The binder covered a largely helical surface of FliS, a flagellar export chaperone from Bacillaceae. Nonpolar side chains ran along the middle of this surface, with charged and polar groups around its edges.

Target sequence: MDYQKVKGKYEEASVVTASNNEIIILMIQKALQNLEKAKIAIQICNLPEKNRLLNQVQQIVLELMTYVNMQTEEGKRVLALYDYINRRLIEANIEKSVLKVNEVEEYFMELLAAWKDVKKQHVKLKCSKE

Starting minibinder: SEILRLLELAEEAMREGSEEAAEEVERLIRAIREYIDENPGEVSSDFRVLFFFFRRRHRRRRRRQ

Structure prediction before any mutation:
């Protein structure tokens, strides 16, 4: 069997999947950076900066929703999860609450880990199908 | 889908919070993990995210107790 021929075929599929998965991971990492900065902004009473940073996180959540398959039950459940996180984020912003920002940060950490696990399984599936 | 119903049962059991419910959550997590391992191409990325997110929340709750 021609190893290079088989490898090329599966690499194309992996690149498409990895591209979307990696974009999602980068978006979540950016949200986490902004959440950390927002906690500092709250602590020093820089309210315009807090609002700017938390609004950027809200935009990231809206962008994450665009990767969801809304036609399936699973996709609808992911949208509900993102909507819940966004509602908690809005509450954290209004309340100027470091505690609530920490809670939202935990949700994003869990999402990051989940998408990294999805990425790992795609690599395993690719290797096992040869 | 069958696997989504298993996750829904696990979510309900976690909300109940009893010792028996916690054991049921662990059994359901194992069943879901086994299904994914045996049927990797049939499980969507959206389901995987829901499951992995749920599993991490469950383990976080147990750690805090």
């Amino acid at each position: 069997m021609d190893y290079q021929k088989v490898k090329g075929k599966y690499e194309e599929a992996s690149v498409v999947t990895a591209s979307n998965n990696e974009i999602i991971i980068l978006m979540i990492q950016k949200a986490l950076q902004n959440l950390e900065k927002a906690k500092i902004a709250i602590q020093i009473c820089n309210l315009p900066e807090k609002n700017r940073l938390l609004n950027q996180v809200q935009q990231i959540v809206l962008e994450l929703m665009t990767y969801v398959n809304m036609q399936t039950e699973e996709g609808k459940r992911v949208l509900a999860l993102y909507d819940y996180i966004n509602r908690r984020l809005i509450e954290a912003n209004i309340e100027k609450s470091v505690l609530k920002v920490n809670e939202v940060e935990e949700y994003f950490m869990e999402l990051l880990a989940a998408w990294k696990d999805v990425k790992k399984q795609h690599v395993k599936l690719k290797c096992s199908k040869e | 889908s069958e696997i989504l119903r298993l996750l829904e049962l696990a979510e309900e059991a976690m909300r109940e919070g009893s010792e028996e419910a916690a054991e049921e959550v662990e059994r359901l997590i194992r069943a879901i993990r086994e299904y994914i391992d045996e049927n990797p191409g049939e499980v969507s990325s959206d389901f995987r995210v829901l499951f992995f997110f749920f599993r991490r929340r469950h383990r976080r709750r147990r750690r805090r107790q």

The binder's third helix lay along this surface, with its first helix at one side. Residues numbered above 65 belong to the target, and the rest to the binder unless stated otherwise. All structures and binding effects came from computation, not experiment. Each candidate was built from and compared with the best design so far, called the template.

The first candidate combined Leu4→Ala and Glu11→Asp in the first helix, where leucine rested against Glu73 and glutamate formed a salt bridge with Arg77. It scored far below the template. Ala4 only grazed the target, Asp11 found no steady partner, and Glu8 also lost its bridge to Arg77. The shorter side chains probably loosened this edge.

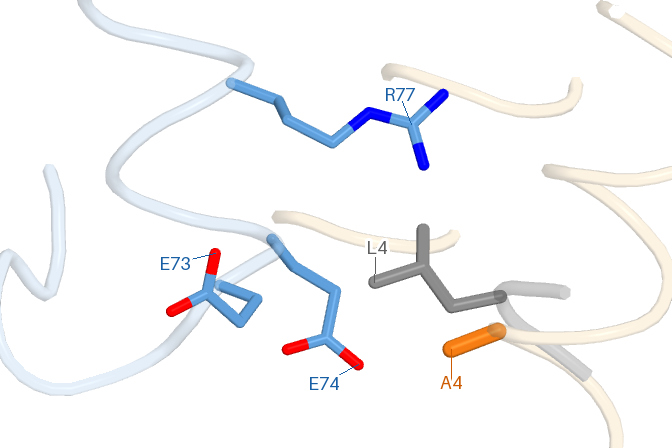
Leu4→Ala near Glu73, Glu74 and Arg77, with the old side chain gray, the new one orange and target residues blue. Each close-up shows one of several predicted models, with close polar atoms joined by dashes; the discussion ignores those that don't recur across predictions.

Arg48→Asp and Arg56→Gln altered the third helix, where Arg48 hydrogen-bonded to Gln121 and Arg56 lay against Glu110 and Ala113. The pair was expected to reduce affinity greatly. No reliable binding pose emerged, so the contacts offered no explanation.

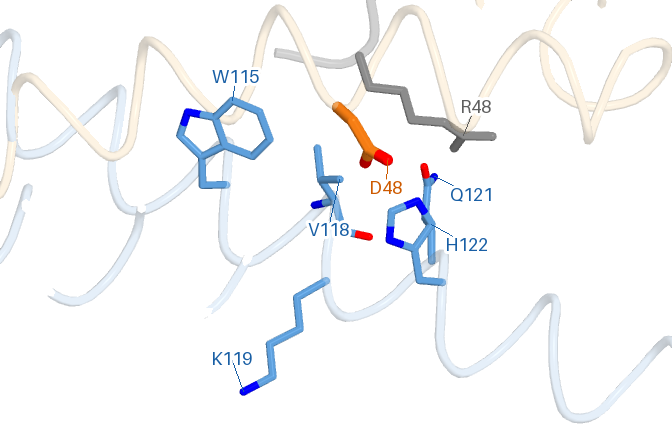
Arg48→Asp, overlaid on the template's pose, near Val118, Gln121 and His122.

Asp46→Met and Phe53→Ala came next. Asp46 hydrogen-bonded to the backbone of Asn69 and touched Glu74, Gly75 and Val78, while Phe53 nestled among Leu81, Tyr107, Glu110 and Leu111. This candidate ranked much lower. Methionine reached Val68 and Trp115 but lost the hydrogen bond, and alanine merely brushed Glu110. Losing either the polar anchor or the ring's packing could have been costly.

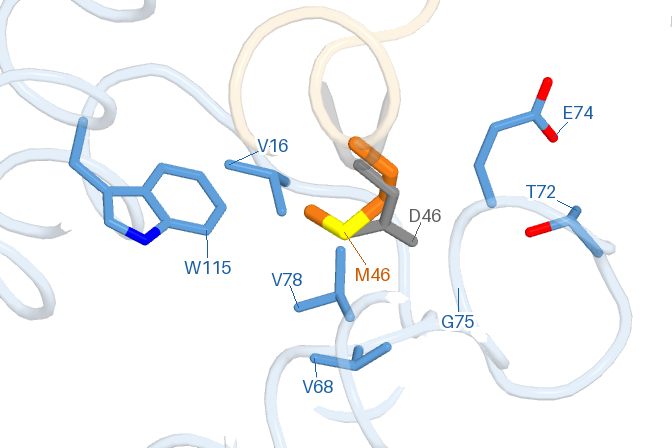
Asp46→Met among Val68, Glu74, Val78 and Trp115.

Phe47→Leu and Phe53→Met removed the ring beside Glu74 and the one between Leu81 and Tyr107. The result scored below the template. Leu47 still met Glu74, but Met53 missed Tyr107, and Arg48 lost its hydrogen bond. A flexible chain may have filled the hollow less well than a flat ring.

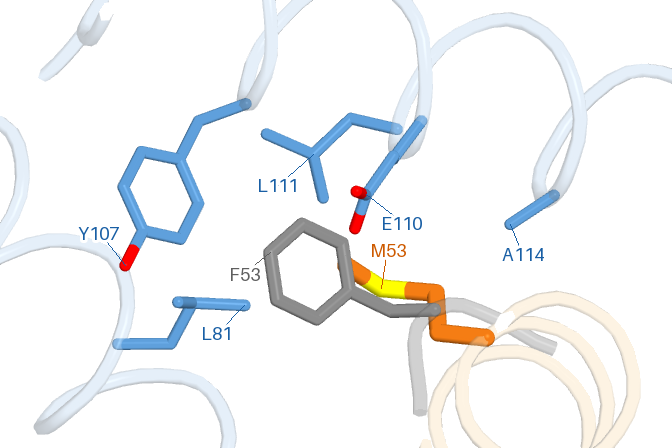
Phe53→Met near Leu81, Tyr107, Glu110 and Leu111.

Glu11→Asp was then paired with Asp46→Asn, changing the partners of Arg77 and the Asn69 backbone. Together they were expected to reduce affinity. Asp11 again made no lasting contact, and Asn46 touched Glu74 and Val78 without the hydrogen bond. A neutral amide accepts such bonds less strongly than a carboxylate, which may have contributed.

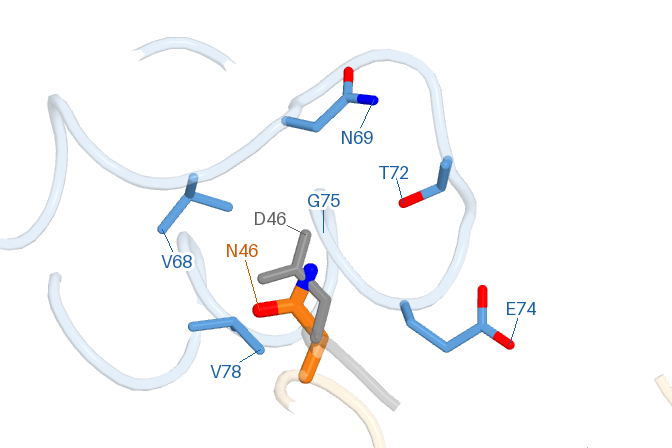
Asp46→Asn near Asn69, Glu74 and Val78.

Gly41→Glu changed a loop residue with no steady contact, and Arg48→Leu replaced the hydrogen-bond partner of Gln121. The candidate scored far above the template and took its place. Glu41 lay against Leu125 and formed a salt bridge with Lys129, Leu48 met Val118 and Gln121, and Ser45 traded its Trp115 contact for a hydrogen bond to His122. Added nonpolar packing and the new charge pair were both plausible causes.

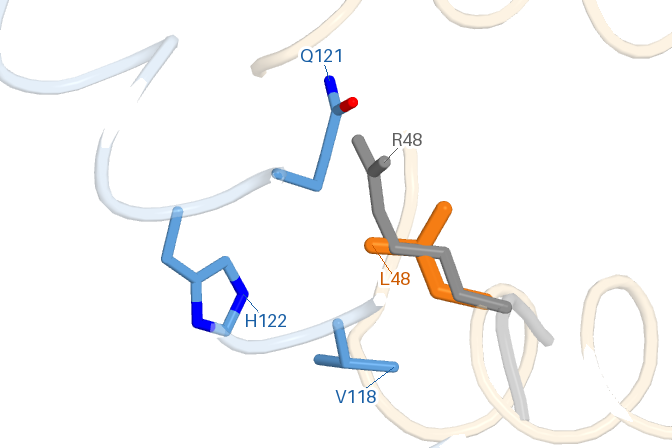
Arg48→Leu beside Val118, Gln121 and His122.

On this template, Phe53→Tyr added a hydroxyl to the ring near Leu81, and Arg60→His removed an arginine bridging Glu106 and Glu110. The ranking hardly moved, and the template stayed. Tyr53 kept its neighbors apart from Tyr107, and His60 hydrogen-bonded to Glu110, apparently adequate substitutes.

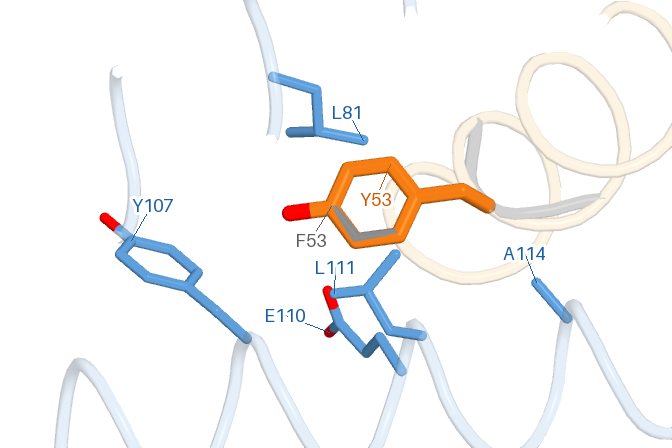
Phe53→Tyr near Leu81, Tyr107, Glu110 and Leu111.

Ser45→Thr and Arg56→Ala changed the residues touching His122 and Ala113, respectively. The pair was expected to enhance affinity, and this candidate became the template. Thr45 kept the hydrogen bond while packing against Trp115 and His122, and both Ala56 and Arg57 met Glu110. Threonine's extra methyl group may have improved the fit, as might the smaller residue at 56.

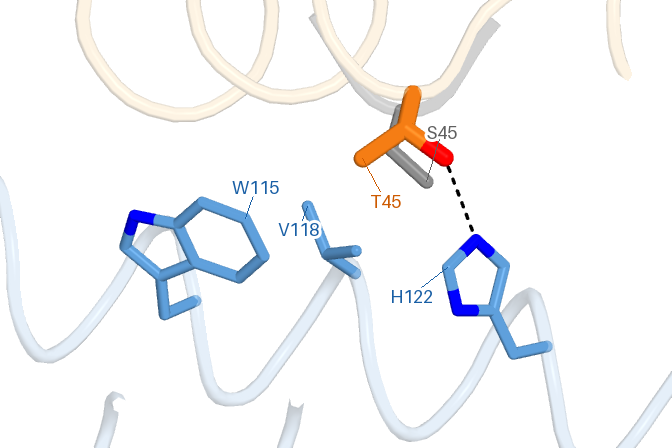
Ser45→Thr beside Trp115, Val118 and His122.

Glu41→Gly and Ala56→Arg restored two starting residues, replacing side chains that now rested on Leu125 and Glu110. This combination ranked lower. Arg56 gained a salt bridge with Asp117, but Gly41 scarcely reached Leu125 and Pro40 lost contact with it. At least one of the reversed mutations had evidently been useful, and an added bridge did not ensure a gain.

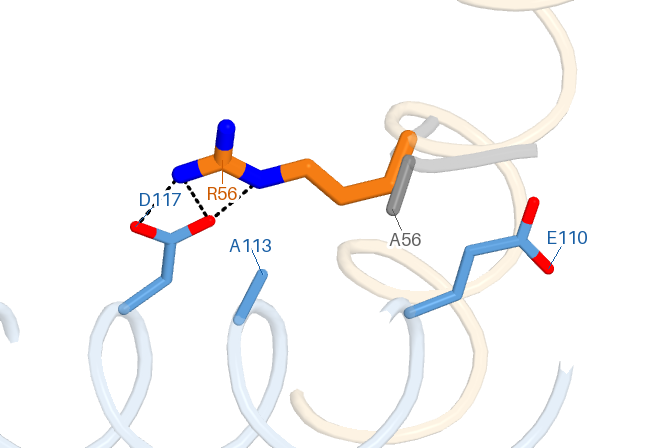
Ala56→Arg near Glu110, Ala113 and Asp117.

Leu4→Met and Arg57→Pro replaced a leucine lying against Glu73 and Glu74 and an arginine bridging to Glu110. They scored below the template. Met4 extended to Arg77, but Pro57 had no stable contact, and Arg55 and Arg60 lost their bridges too. Proline lacks a backbone amide hydrogen and probably distorted the helix.

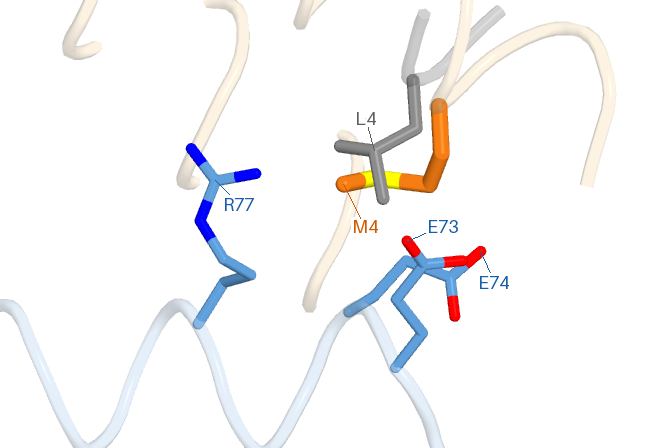
Leu4→Met near Glu73, Glu74 and Arg77.

Leu4→Glu altered the same leucine, alongside Phe52→His at a ring covering Ala114, Asp117 and Val118. Affinity was expected to fall. Glu4 sat near the like-charged Glu74, His52 missed Val118, and Arg33 in the second helix lost its hydrogen bond to Gln121. Repulsion and a smaller, more polar ring could each have hurt.

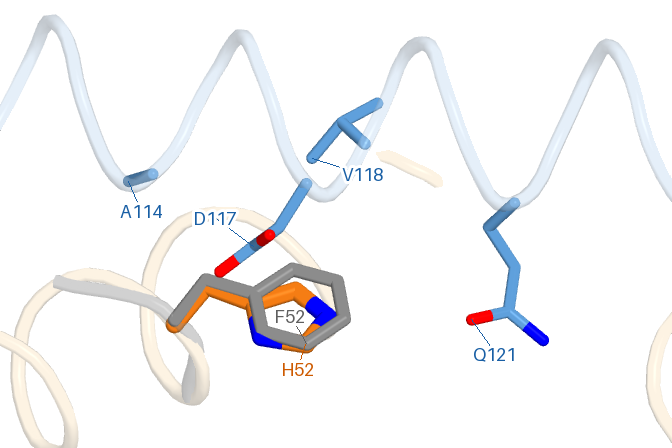
Phe52→His near Ala114, Asp117 and Val118.

Asp46→Met and Arg57→Pro were tried together, replacing the partners of the Asn69 backbone and Glu110. The candidate ranked far lower. Its pose shifted and both polar links vanished, although Met46 again reached Val68 and Trp115. Extra nonpolar contact apparently could not offset the lost bonds and a probably strained helix.

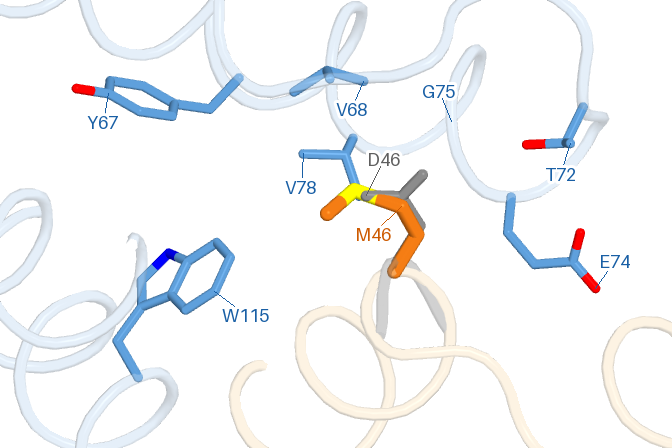
Asp46→Met among Val68, Glu74, Gly75, Val78 and Trp115.

Glu8→Arg reversed a charge that bridged to Arg77 but lay near Glu73, while Arg64→Gln removed the partner of Glu106. The candidate scored level with the template, which was retained. Arg8 bridged to Glu73 and lay near Arg77, seemingly exchanging one mixed arrangement for another. Gln64 hardly reached Glu106, suggesting that this outer bridge mattered little.

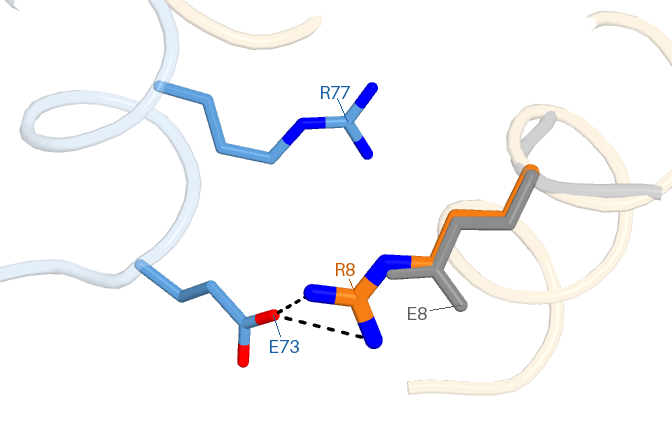
Glu8→Arg near Glu73 and Arg77.

Glu11→Gln and Arg55→Leu changed a glutamate now only skimming Arg77 and an arginine bridging to Asp117. Expected affinity was essentially unchanged, and neither mutation was kept. Both new residues lacked steady contacts, and Arg33 lost its bond to Gln121, so these peripheral links seemed dispensable.

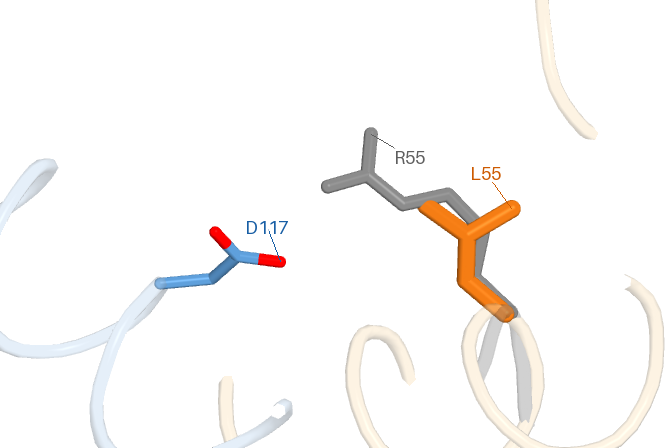
Arg55→Leu near Asp117.

Leu4→Ile and Glu8→Ala reshaped the first helix where it met Glu73, Glu74 and Arg77. This candidate ranked about equal and was set aside. Ile4 just brushed Glu74 and Ala8 lost contact, while Ser44 gained a hydrogen bond to Glu74. Losing an attraction and a repulsion together may have cost little.

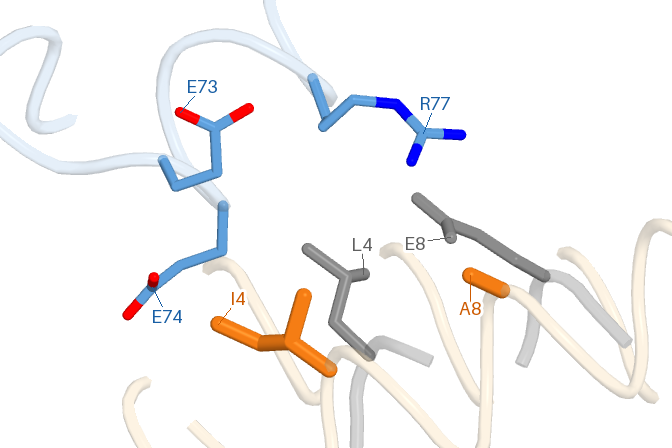
Leu4→Ile and Glu8→Ala near Glu73, Glu74 and Arg77.

Glu11→Leu changed the residue skimming Arg77, and Phe52→Val replaced the ring over Ala114, Asp117 and Val118. The result scored far below the template. Leu11 remained marginal, whereas Val52 reached only Ala114. The lost coverage was the likelier cause, perhaps compounded by valine's modest helix propensity.

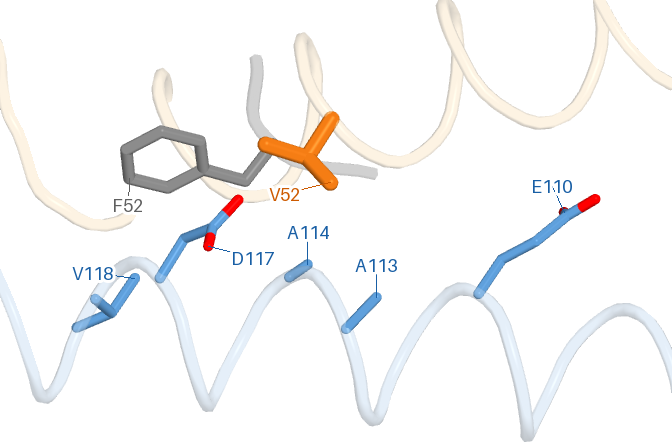
Phe52→Val near Ala114, Asp117 and Val118.

Leu50→Ile and Ala56→Asn altered a leucine set against Glu74, Arg77 and Val78 and the alanine beside Glu110. These mutations were expected to reduce affinity. Ile50 lost Glu74, and Asn56 left Glu110 to hydrogen-bond with Asp117. Branching near the backbone may have spoiled the fit at 50, and asparagine generally suits helices less well than alanine.

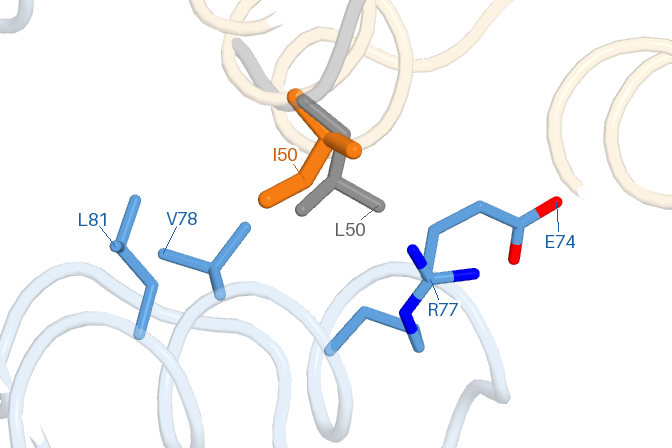
Leu50→Ile near Glu74, Arg77, Val78 and Leu81.

Glu8→Met and Phe52→Tyr replaced the salt-bridge partner of Arg77 and the ring spanning Ala114 to Val118. The candidate ranked alongside the template without displacing it. Met8 rested against Arg77, and Tyr52 preserved phenylalanine's contacts, consistent with a preference for a large aromatic ring there.

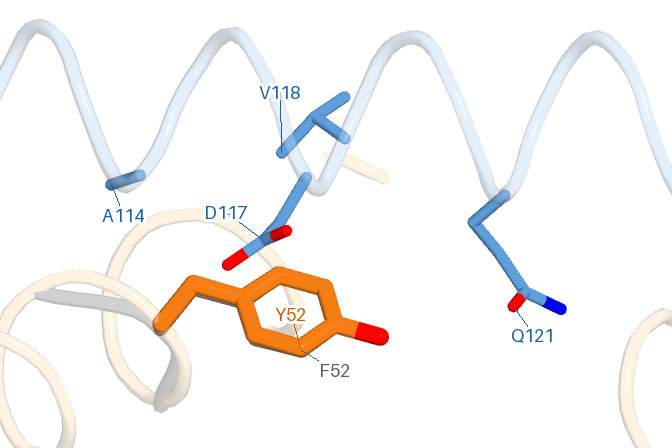
Phe52→Tyr near Ala114, Asp117 and Val118.

The best design overall carried Gly41→Glu, Ser45→Thr, Arg48→Leu and Arg56→Ala. It ranked far higher than the start, with a confidently predicted interface.

Final sequence: SEILRLLELAEEAMREGSEEAAEEVERLIRAIREYIDENPEEVSTDFLVLFFFFRARHRRRRRRQ

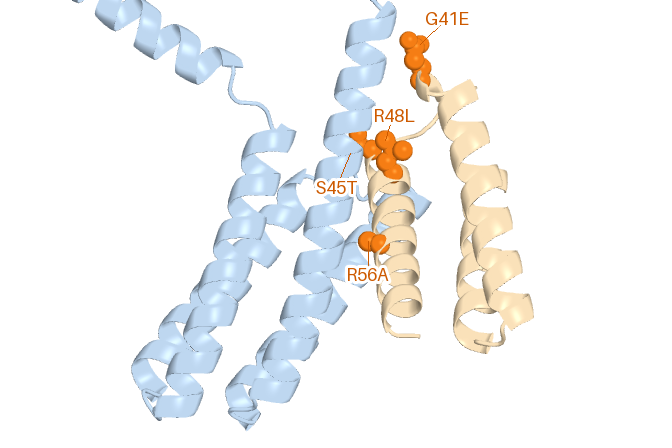
The final complex, with the target pale blue, the binder pale orange and side chains differing from the start as orange spheres.

The predictions favored a third helix bearing phenylalanine or tyrosine at 52, over Ala114 and Val118, and at 53, against Leu81 and Leu111. They also favored aspartate at 46 for the Asn69 backbone and leucine at 50 beside Val78, where the unchanged Val49 also packed. The gains came with threonine at 45 against Trp115 and His122, leucine at 48 by Gln121, glutamate at 41 by Leu125 and alanine at 56 by Glu110. Because mutations came in pairs, each individual preference remained an inference.

Charged side chains at 8, 11, 55, 60 and 64 appeared replaceable, although both candidates with Asp11 ranked lower. The predictions argued against smaller residues at 52 and 53, loss of the carboxylate at 46, proline at 57, aspartate at 48, and alanine or glutamate at 4 beside the acidic Glu73 and Glu74.